Engineer: The target is an Hpt domain-containing protein from Granulicella: MAGGVTSPNEKTKALLASLWERNKPILLERLAVLNQAATADPLPPELKAEAASVAHKLAGTLGMFGHMAATRLAQELEATLEAETPDRTRLSKLATELRRNLPQL

The starting binder is an antibody Fv: VH: QITLKESGPTLVKPTQTLTLTCTVSGFHLRKADIHWIRQPPGKALEWLGVIWLRGRTNYNAAFMSRLTITKDNSKNQVVLTMNNMDPVDTATYYCARNHAMIEALPYWGQGTLVTVSS VL: DIQMTQSPSSLSASVGDRVTITCKASQDINFQVAWYQQKPGKAPKLLIYDADILHTGVPDRFSGSGYGTDFTFTISSLQPEDIATYFCQQDVKTPWTFGQGTKLEIK

Structure prediction before any mutation:
């Protein structure tokens, strides 16, 4: 807390900014796994499963920080990866759109 | 500062095994994907393969029977092994890294020319 | 594998000219194309990724466009330091593939 009185809204904003900075490394790692699943040909079953789990976790984190467009893209990635035979064109497009809708990491 | 540097022999005889080492600094290797690319003199770049951050590999089918990529996270090293070298394999060999926000390759080593000659 | 075909293979232009290089993918790669500059004896340098995004530190005279299979790389006003070979690359699907290159020379 600053030396003067900090309003509850300002304290909350500072905490979220700090948490965001601490989460950047894991966000980048998760994004890398999604990118690997989107580009790998063929897509190994183990990578598909890991990427779906990663997409789920990424959506949760992005939602917590209020990145709602990116959250929806991560949710669509999860759903696409959970299909028996994922649409590879859709995976590629969603992964690219997700990167374009993230704040600079 | 992110850096990558290729090291290894510059002259290899036909049928011998090439071993090249990519030494990295400025990042944690366990958190990065490392690609190997080669360029024969005067010709296009050829992607050889990748070792992803968790250690999975994906190889170009044209080379996969003779290609192995491994890494040692504690030594910051990625190793390319290519068996049964032939004069057509003469090329500059690069290691490179993408970034999770950029799927293309923003970070390249300086490259090392490997000549395969009898 | 996705083939990337560049045009032209070589190009001569004057300082100040607008230079255009095209790249055609053998199948739909949405906008997942990158452009590189390579000078003799040096590693490629990334200029453009995702078809139209300028990489950090790259001068804004460089630009890119396209979607699907047809992509364009432009230098708006050619400078002497732009003498190089330029390559396109797709990163949609492994193996990642590169165009054969366009050698750019100053008249």
């Amino acid at each position: 807390m600053a030396g003067g009185v900090t309003s509850p809204n300002e304290k909350t904003k500072a905490l979220l900014a700090s948490l965001w900075e601490r989460n950047k490394p894991i966000l980048l790692e998760r994004l890398a796994v999604l990118n690997q699943a989107a580009t790998a040909d063929p897509l190994p079953p183990e990578l598909k499963a890991e990427a779906a789990s990663v997409a789920h976790k990424l959506a949760g984190t992005l939602g917590m920080f209020g990145h709602m467009a990116a959250t929806r893209l991560a949710q669509e990635l999860e759903a696409t990866l959970e299909a028996e035979t994922p649409d590879r064109t859709r995976l590629s497009k969603l992964a690219t759109e997700l990167r374009r809708n993230l704040p600079q990491l | 500062q992110i850096t990558l540097k290729e090291s290894g022999p510059t002259l290899v005889k036909p049928t011998q095994t090439l071993t090249l080492t990519c030494t990295v600094s400025g990042f944690h290797l366990r958190k990065a994907d490392i690609h190997w690319i080669r360029q024969p003199p005067g010709k296009a770049l050829e992607w050889l393969g990748v070792i992803w951050l968790r250690g999975r590999t994906n190889y170009n089918a044209a080379f996969m029977s003779r290609l192995t990529i491994t890494k040692d996270n504690s030594k910051n090293q990625v190793v390319l092994t290519m068996n049964n070298m032939d004069p057509v394999d003469t090329a500059t060999y690069y290691c490179a890294r993408n970034h999770a926000m950029i799927e293309a390759l923003p970070y390249w080593g300086q490259g090392t020319l490997v000549t395969v000659s009898s | 594998d996705i083939q990337m075909t560049q045009s032209p293979s070589s190009l001569s232009a004057s300082v100040g000219d607008r230079v255009t290089i095209t790249c055609k993918a053998s199948q739909d790669i949405n906008f997942q194309v990158a452009w590189y500059q390579q000078k003799p004896g040096k590693a490629p340098k990334l200029l453009i990724y995702d078809a139209d995004i300028l990489h950090t530190g790259v001068p804004d005279r460089f630009s890119g466009s396209g979607y699907g299979t047809d992509f364009t790389f432009t230098i708006s006003s050619l400078q002497p330091e732009d003498i190089a070979t330029y390559f396109c690359q797709q990163d949609v699907k492994t193996p990642w593939t590169f165009g054969q290159g366009t050698k750019l020379e100053i008249k």

How does it sit?

Analyst: All the structures and outcomes here are computed predictions about the interface, not measurements. Numbering is sequential along each chain; binder residues carry VH or VL, and the rest are the target's.

The site is mostly helical. VH Ala100 and VH Met101, in CDR-H3, lie against a hydrophobic patch of Leu28, Leu31, Ala32, Leu102 and Leu105. CDR-H2 brings a tryptophan to Gln36 and two arginines to Glu50. CDR-L3 hydrogen-bonds to Thr39 and the loop after it, while CDR-L1 and CDR-L2 meet the helix bearing Lys93, Thr96 and Arg100.

Engineer: The first round is VH Trp52Tyr. What does that do?

Analyst: The tryptophan rests against Gln36, Ala40 and Leu47. Tyrosine is predicted to impair binding severely, and no reliable pose emerges. Its smaller ring may not cover the same surface.

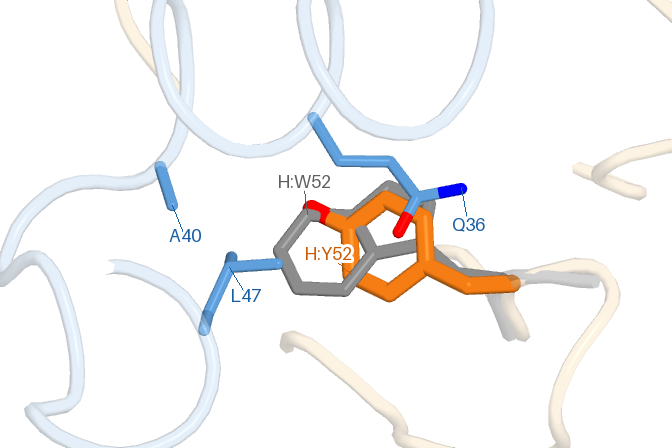
VH Trp52Tyr, with the old side chain gray, the new one orange, and target residues Gln36, Ala40 and Leu47 blue. Each close-up shows one of several predicted models, with close polar atoms joined by dashes; a bond that most other predictions lack is treated as absent in the text.

Engineer: What about VH Glu103Tyr + VL Asn30Gln + VL Thr94Lys?

Analyst: VH Glu103 touches Asn35, VL Asn30 touches Lys93, and VL Thr94 hydrogen-bonds to the backbones of Thr39 and Asp41. This variant is expected to be a much weaker binder than the start. Its placement is uncertain, and the three effects cannot be separated.

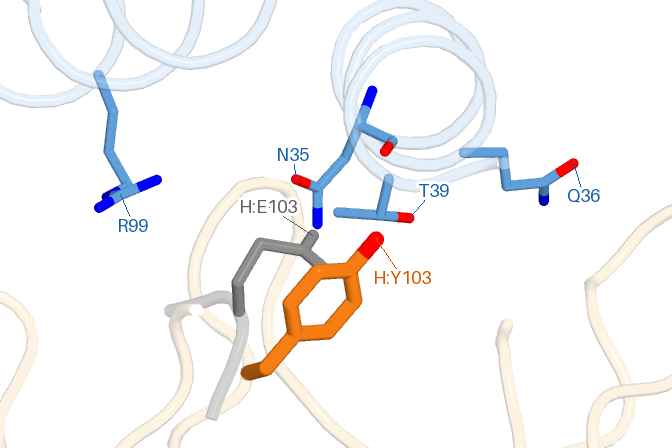
VH Glu103Tyr beside Asn35, Gln36, Thr39 and Arg99.

Engineer: And VH Trp52Leu?

Analyst: This again replaces the ring lying on Gln36, Ala40 and Leu47, and predicted binding is greatly impaired. There is no dependable pose, but hydrophobic character alone seems insufficient here.

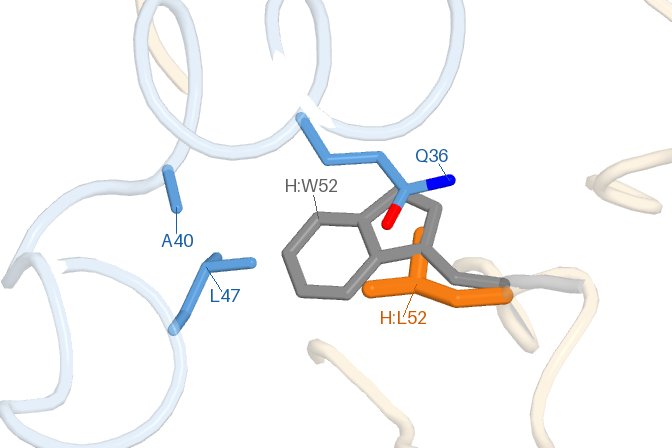
VH Trp52Leu laid onto the earlier design's pose, near Gln36, Ala40 and Leu47.

Engineer: How does VH Ala100Thr fare?

Analyst: The alanine nestles among Leu28, Leu31 and Ala32, its backbone hydrogen-bonded to Asn35. Threonine is expected to give a far weaker binder, with no clear placement. A branched, partly polar side chain may fit that hydrophobic spot poorly.

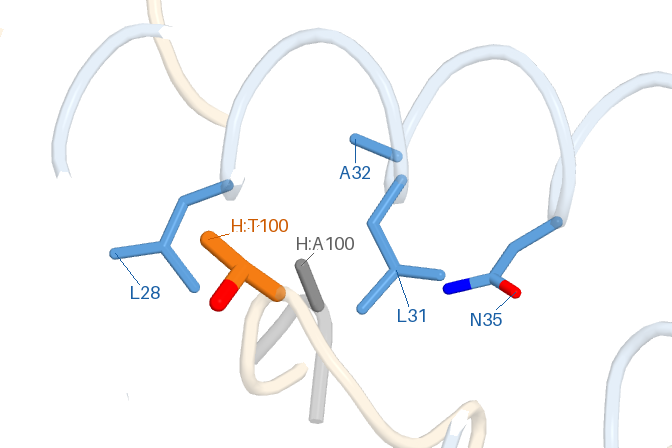
VH Ala100Thr laid onto the earlier design's pose, among Leu28, Leu31, Ala32 and Asn35.

Engineer: What happens with VH Trp52Gln + VL Asn30Leu + VL Phe31Leu?

Analyst: Besides the tryptophan's patch, this involves VL Asn30 against Lys93 and VL Phe31 against Thr96 and Arg100. The set is predicted to impair binding heavily and leaves the pose unresolved. Losing the tryptophan could be enough, judging from its single changes.

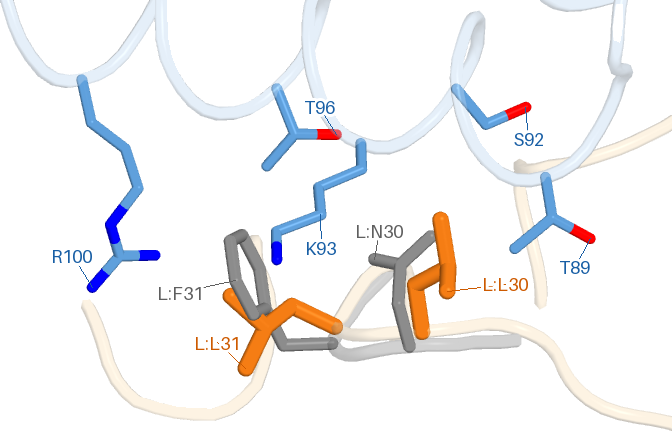
VL Asn30Leu + VL Phe31Leu near Lys93, Thr96 and Arg100.

Engineer: And VH His99Phe + VL Phe31Asn + VL Gln32Tyr?

Analyst: VH His99 grazes Leu28 and Leu105, VL Phe31 leans on Thr96 and Arg100, and VL Gln32 hydrogen-bonds to Thr96. A much weaker binder is expected. Without a trustworthy pose, no contact explains it.

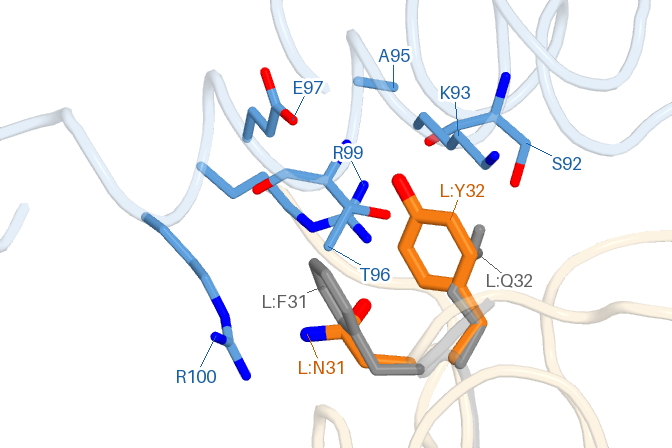
VL Gln32Tyr + VL Phe31Asn laid onto the earlier design's pose, near Ser92, Thr96 and Arg100.

Engineer: What does VH Leu53Arg do?

Analyst: The leucine lies against Glu29. Arginine is predicted to impair binding sharply, and its contacts cannot be assigned. A nearby glutamate does not guarantee a useful salt bridge, and another positive charge beside VH Arg54 and VH Arg56 may be unfavorable.

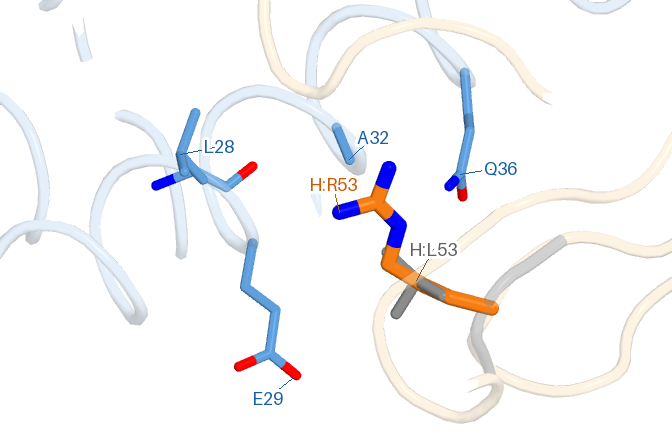
VH Leu53Arg laid onto the earlier design's pose, near Glu29, Ala32 and Gln36.

Engineer: How about VH Arg56Ala?

Analyst: This arginine lies along Leu47 and forms a salt bridge with Glu50. The variant is expected to be a far weaker binder. Alanine touches Pro44 instead, and although contacts with Gln36 and Ala40 appear elsewhere, VH Ala100 loses Leu31 and Ala32. The arginine's reach and charge probably help seat the VH loops.

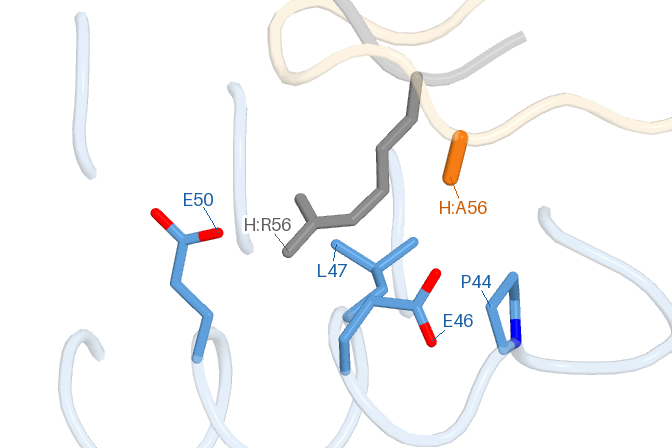
VH Arg56Ala with Pro44, Glu46, Leu47 and Glu50.

Engineer: And VL Thr94Gln?

Analyst: The threonine fits against Thr39 and hydrogen-bonds to the target's backbone there and at Asp41. Predicted binding is badly impaired, with no settled pose. Glutamine is also polar, but may be too long for such close bonding.

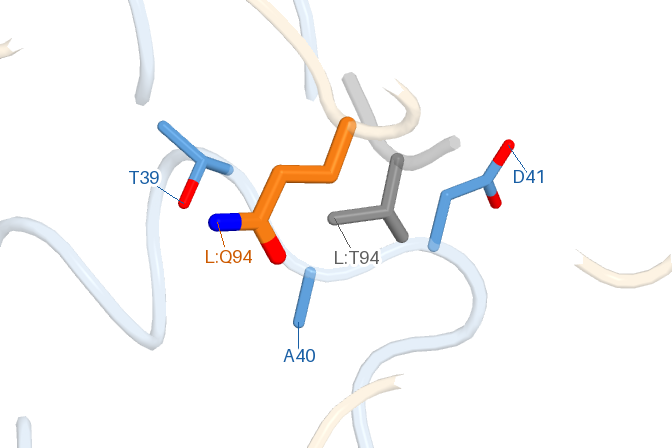
VL Thr94Gln beside Thr39, Ala40 and Asp41.

Engineer: What comes of VH Asp33Gln?

Analyst: The aspartate hydrogen-bonds to Gln36. Glutamine is expected to make a much weaker binder. The complex cannot be modelled reliably, so either the added length or the lost charge could be responsible.

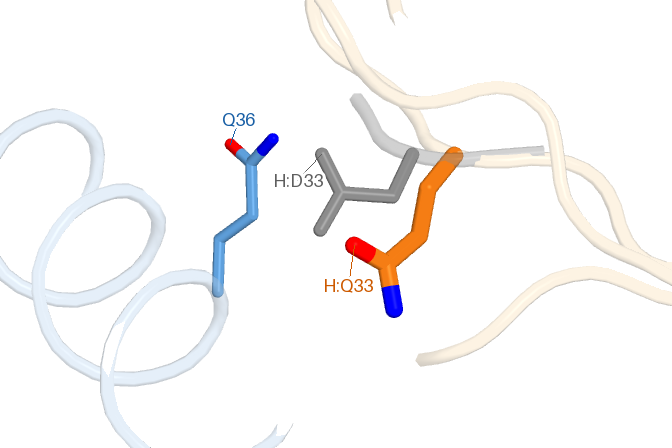
VH Asp33Gln beside Gln36.

Engineer: What about VH Lys31Val + VH Arg54Phe + VH Glu103Ser?

Analyst: VH Lys31 brushes Pro25, VH Arg54 forms salt bridges with Glu29 and Glu50, and VH Glu103 touches Asn35. The combination is predicted to impair binding, so the start remains the best design so far. The valine has no steady partner, the phenylalanine meets Val33 and Glu50, and the serine hydrogen-bonds to Arg99. The lost salt bridges may outweigh those gains, though no change is isolated.

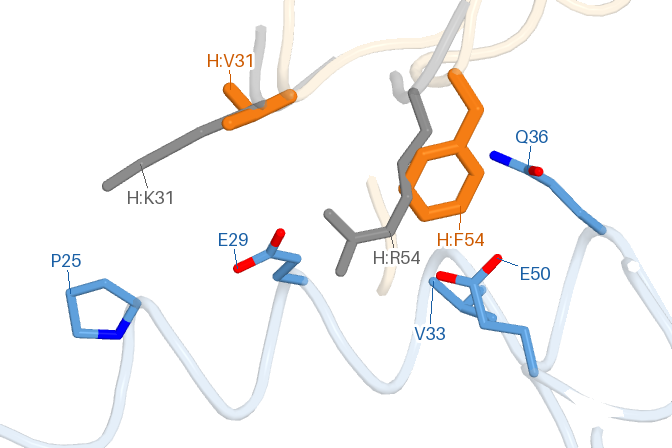
VH Arg54Phe + VH Lys31Val near Pro25, Glu29, Val33 and Glu50.

Engineer: How does VL Phe31Ile fare?

Analyst: The phenylalanine sits against Thr96 and Arg100. Isoleucine is predicted to improve binding, making this the best design so far. It keeps both contacts, while VH Arg56 adds one with Glu46. A compact hydrophobic group may suit this helix face better, but the contacts alone say little about why.

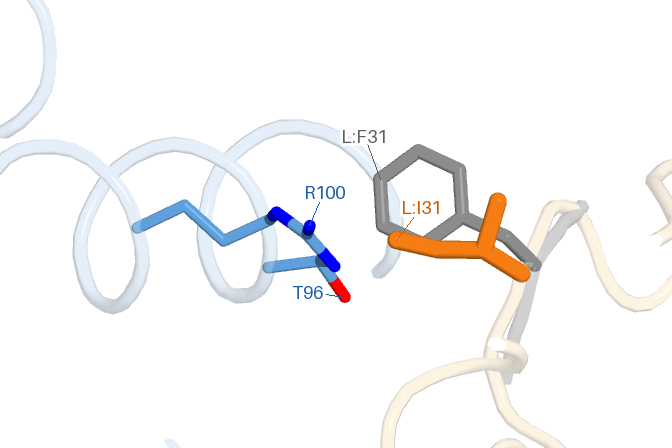
VL Phe31Ile against Thr96 and Arg100.

Engineer: With that carried forward, what does VH Arg56Asn do?

Analyst: The arginine now touches Glu46 and Leu47 and pairs with Glu50. Asparagine is expected to give a far weaker binder, and no convincing pose is found. Like alanine, it is short and neutral, which again suggests a need for length, charge or both.

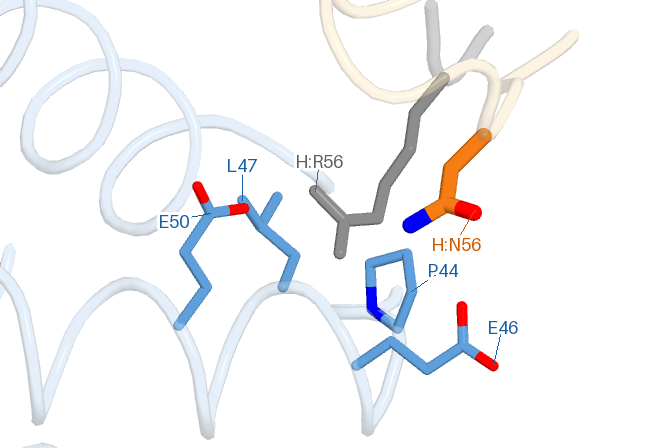
VH Arg56Asn with Pro44, Glu46, Leu47 and Glu50.

Engineer: And VH His28Ser + VH His99Thr + VL Val92Phe?

Analyst: VH His28 has no stable target contact, VH His99 skims Leu28 and Leu105, and VL Val92 hydrogen-bonds to Thr39 through its backbone. The result is expected to be a stronger binder, and all three changes are kept.

The serine still has no steady contact and the threonine only grazes Asn35, but the phenylalanine spreads across Arg88, Thr89 and Ser92. Among other shifts, VH Met101 reaches Arg99, and VH Asp33 loses its bond to Gln36. The added aromatic packing is a plausible cause, although the gain belongs to the set.

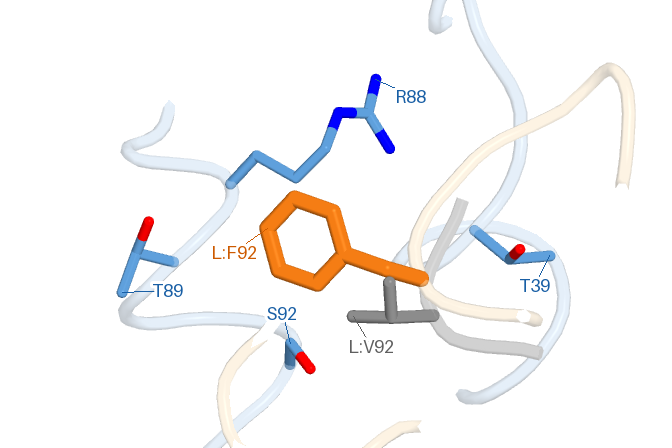
VL Val92Phe with Thr39, Arg88, Thr89 and Ser92.

Engineer: What happens with VH Glu103Val?

Analyst: In the best design so far, the glutamate both touches and hydrogen-bonds to Asn35. Valine is predicted to improve binding and is carried forward. It packs against Asn35 and Arg99. At Asp41, VH Asn58 gains a hydrogen bond to the backbone, while VL Lys93 loses its salt bridge. A small nonpolar group may fit well here while avoiding the cost of partly burying a charge.

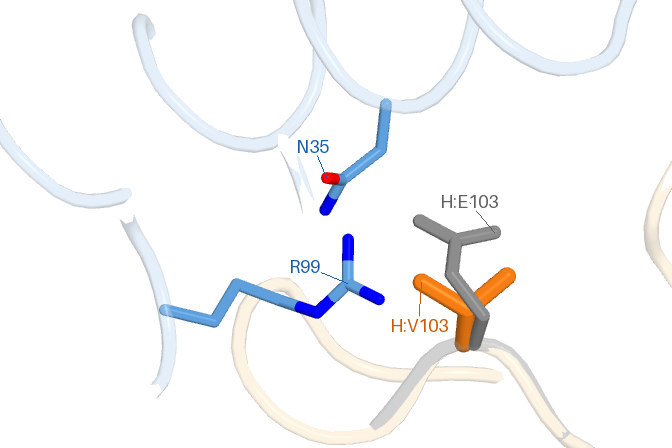
VH Glu103Val beside Asn35 and Arg99.

Engineer: How about VL Asn30Trp?

Analyst: The asparagine rests on Lys93. Predicted binding is essentially unchanged, so the change is not kept. Tryptophan covers Ser92, Lys93 and Thr96, but VL Asp50 switches its salt bridge from Arg99 to Arg100, and hydrogen bonds are both gained and lost elsewhere. These shifts may cancel out.

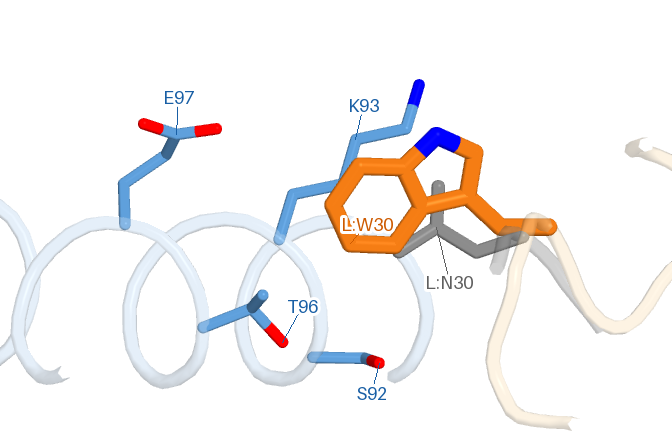
VL Asn30Trp near Ser92, Lys93, Thr96 and Glu97.

Engineer: And VH Arg54Asn?

Analyst: This arginine now lies against Val33 and forms a salt bridge with Glu50. The variant is expected to bind about equally well, and arginine stays. Asparagine hydrogen-bonds to Gln36 and Glu50, which may make up for the lost charge pair.

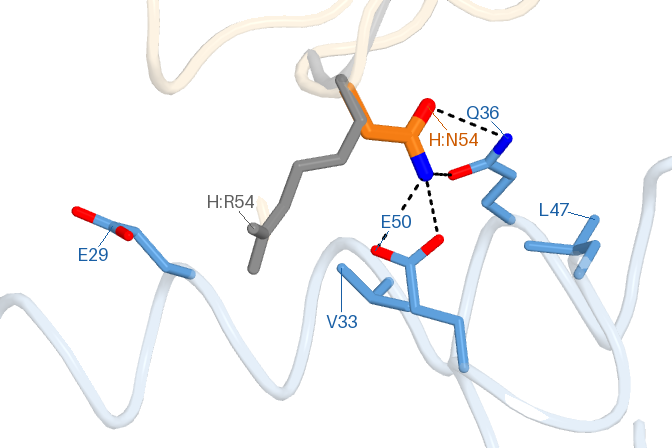
VH Arg54Asn near Val33, Gln36 and Glu50.

Engineer: What does VH Ala100Leu do?

Analyst: Here the alanine contacts Leu28, Leu31 and Ala32, with its backbone bonded to Asn35. Leucine is predicted to impair binding and is dropped. It keeps those contacts except Leu31, while VH Trp52 loses Thr39 and VH Asn58 loses Asp41, despite new polar contacts from VL. Its bulk probably keeps the loop from settling as closely.

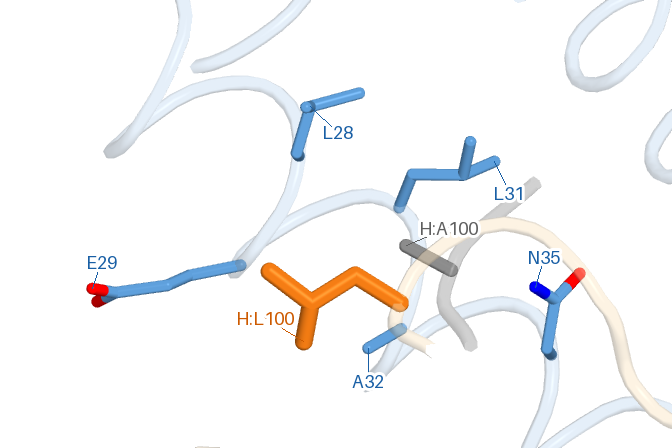
VH Ala100Leu among Leu28, Leu31, Ala32 and Asn35.

Engineer: Which design ranks highest overall?

Analyst: The one carrying VH His28Ser + VH His99Thr + VH Glu103Val + VL Phe31Ile + VL Val92Phe. It is expected to be a much stronger binder than the start, and its interface is modelled with confidence.

Its sequence is: VH: QITLKESGPTLVKPTQTLTLTCTVSGFSLRKADIHWIRQPPGKALEWLGVIWLRGRTNYNAAFMSRLTITKDNSKNQVVLTMNNMDPVDTATYYCARNTAMIVALPYWGQGTLVTVSS VL: DIQMTQSPSSLSASVGDRVTITCKASQDINIQVAWYQQKPGKAPKLLIYDADILHTGVPDRFSGSGYGTDFTFTISSLQPEDIATYFCQQDFKTPWTFGQGTKLEIK

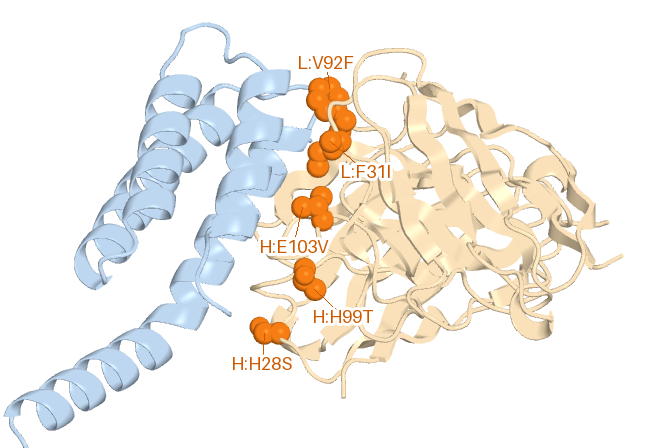
The whole final complex, with the target pale blue, the binder pale orange, and side chains that differ from the start as orange spheres.

Engineer: So what does this target want from a binder?

Analyst: In VH, the predictions favor a tiny side chain, VH Ala100, against Leu28, Leu31 and Ala32, with VH Met101 covering the neighboring leucines. They favor the broad ring of VH Trp52 over Gln36, the long, positive VH Arg56 reaching Glu50, and nonpolar side chains at VH Leu53 and VH Val103.

In VL, they favor keeping the CDR-L3 hydrogen bonds around Thr39 and Asp41, including the short, polar VL Thr94, and placing VL Ile31 against Thr96. The aromatic VL Phe92 also appears to suit the surface at Arg88, Thr89 and Ser92, though its support comes only from a combined change.

There is some latitude at VL Asn30, which tolerates tryptophan, and at VH Arg54, which tolerates asparagine. The predictions argue against shrinking VH Trp52 or VH Arg56, enlarging VH Ala100, putting arginine in place of VH Leu53, or lengthening VH Asp33 or VL Thr94 to glutamine. Extra contacts seem to help only when they cost little elsewhere in the interface.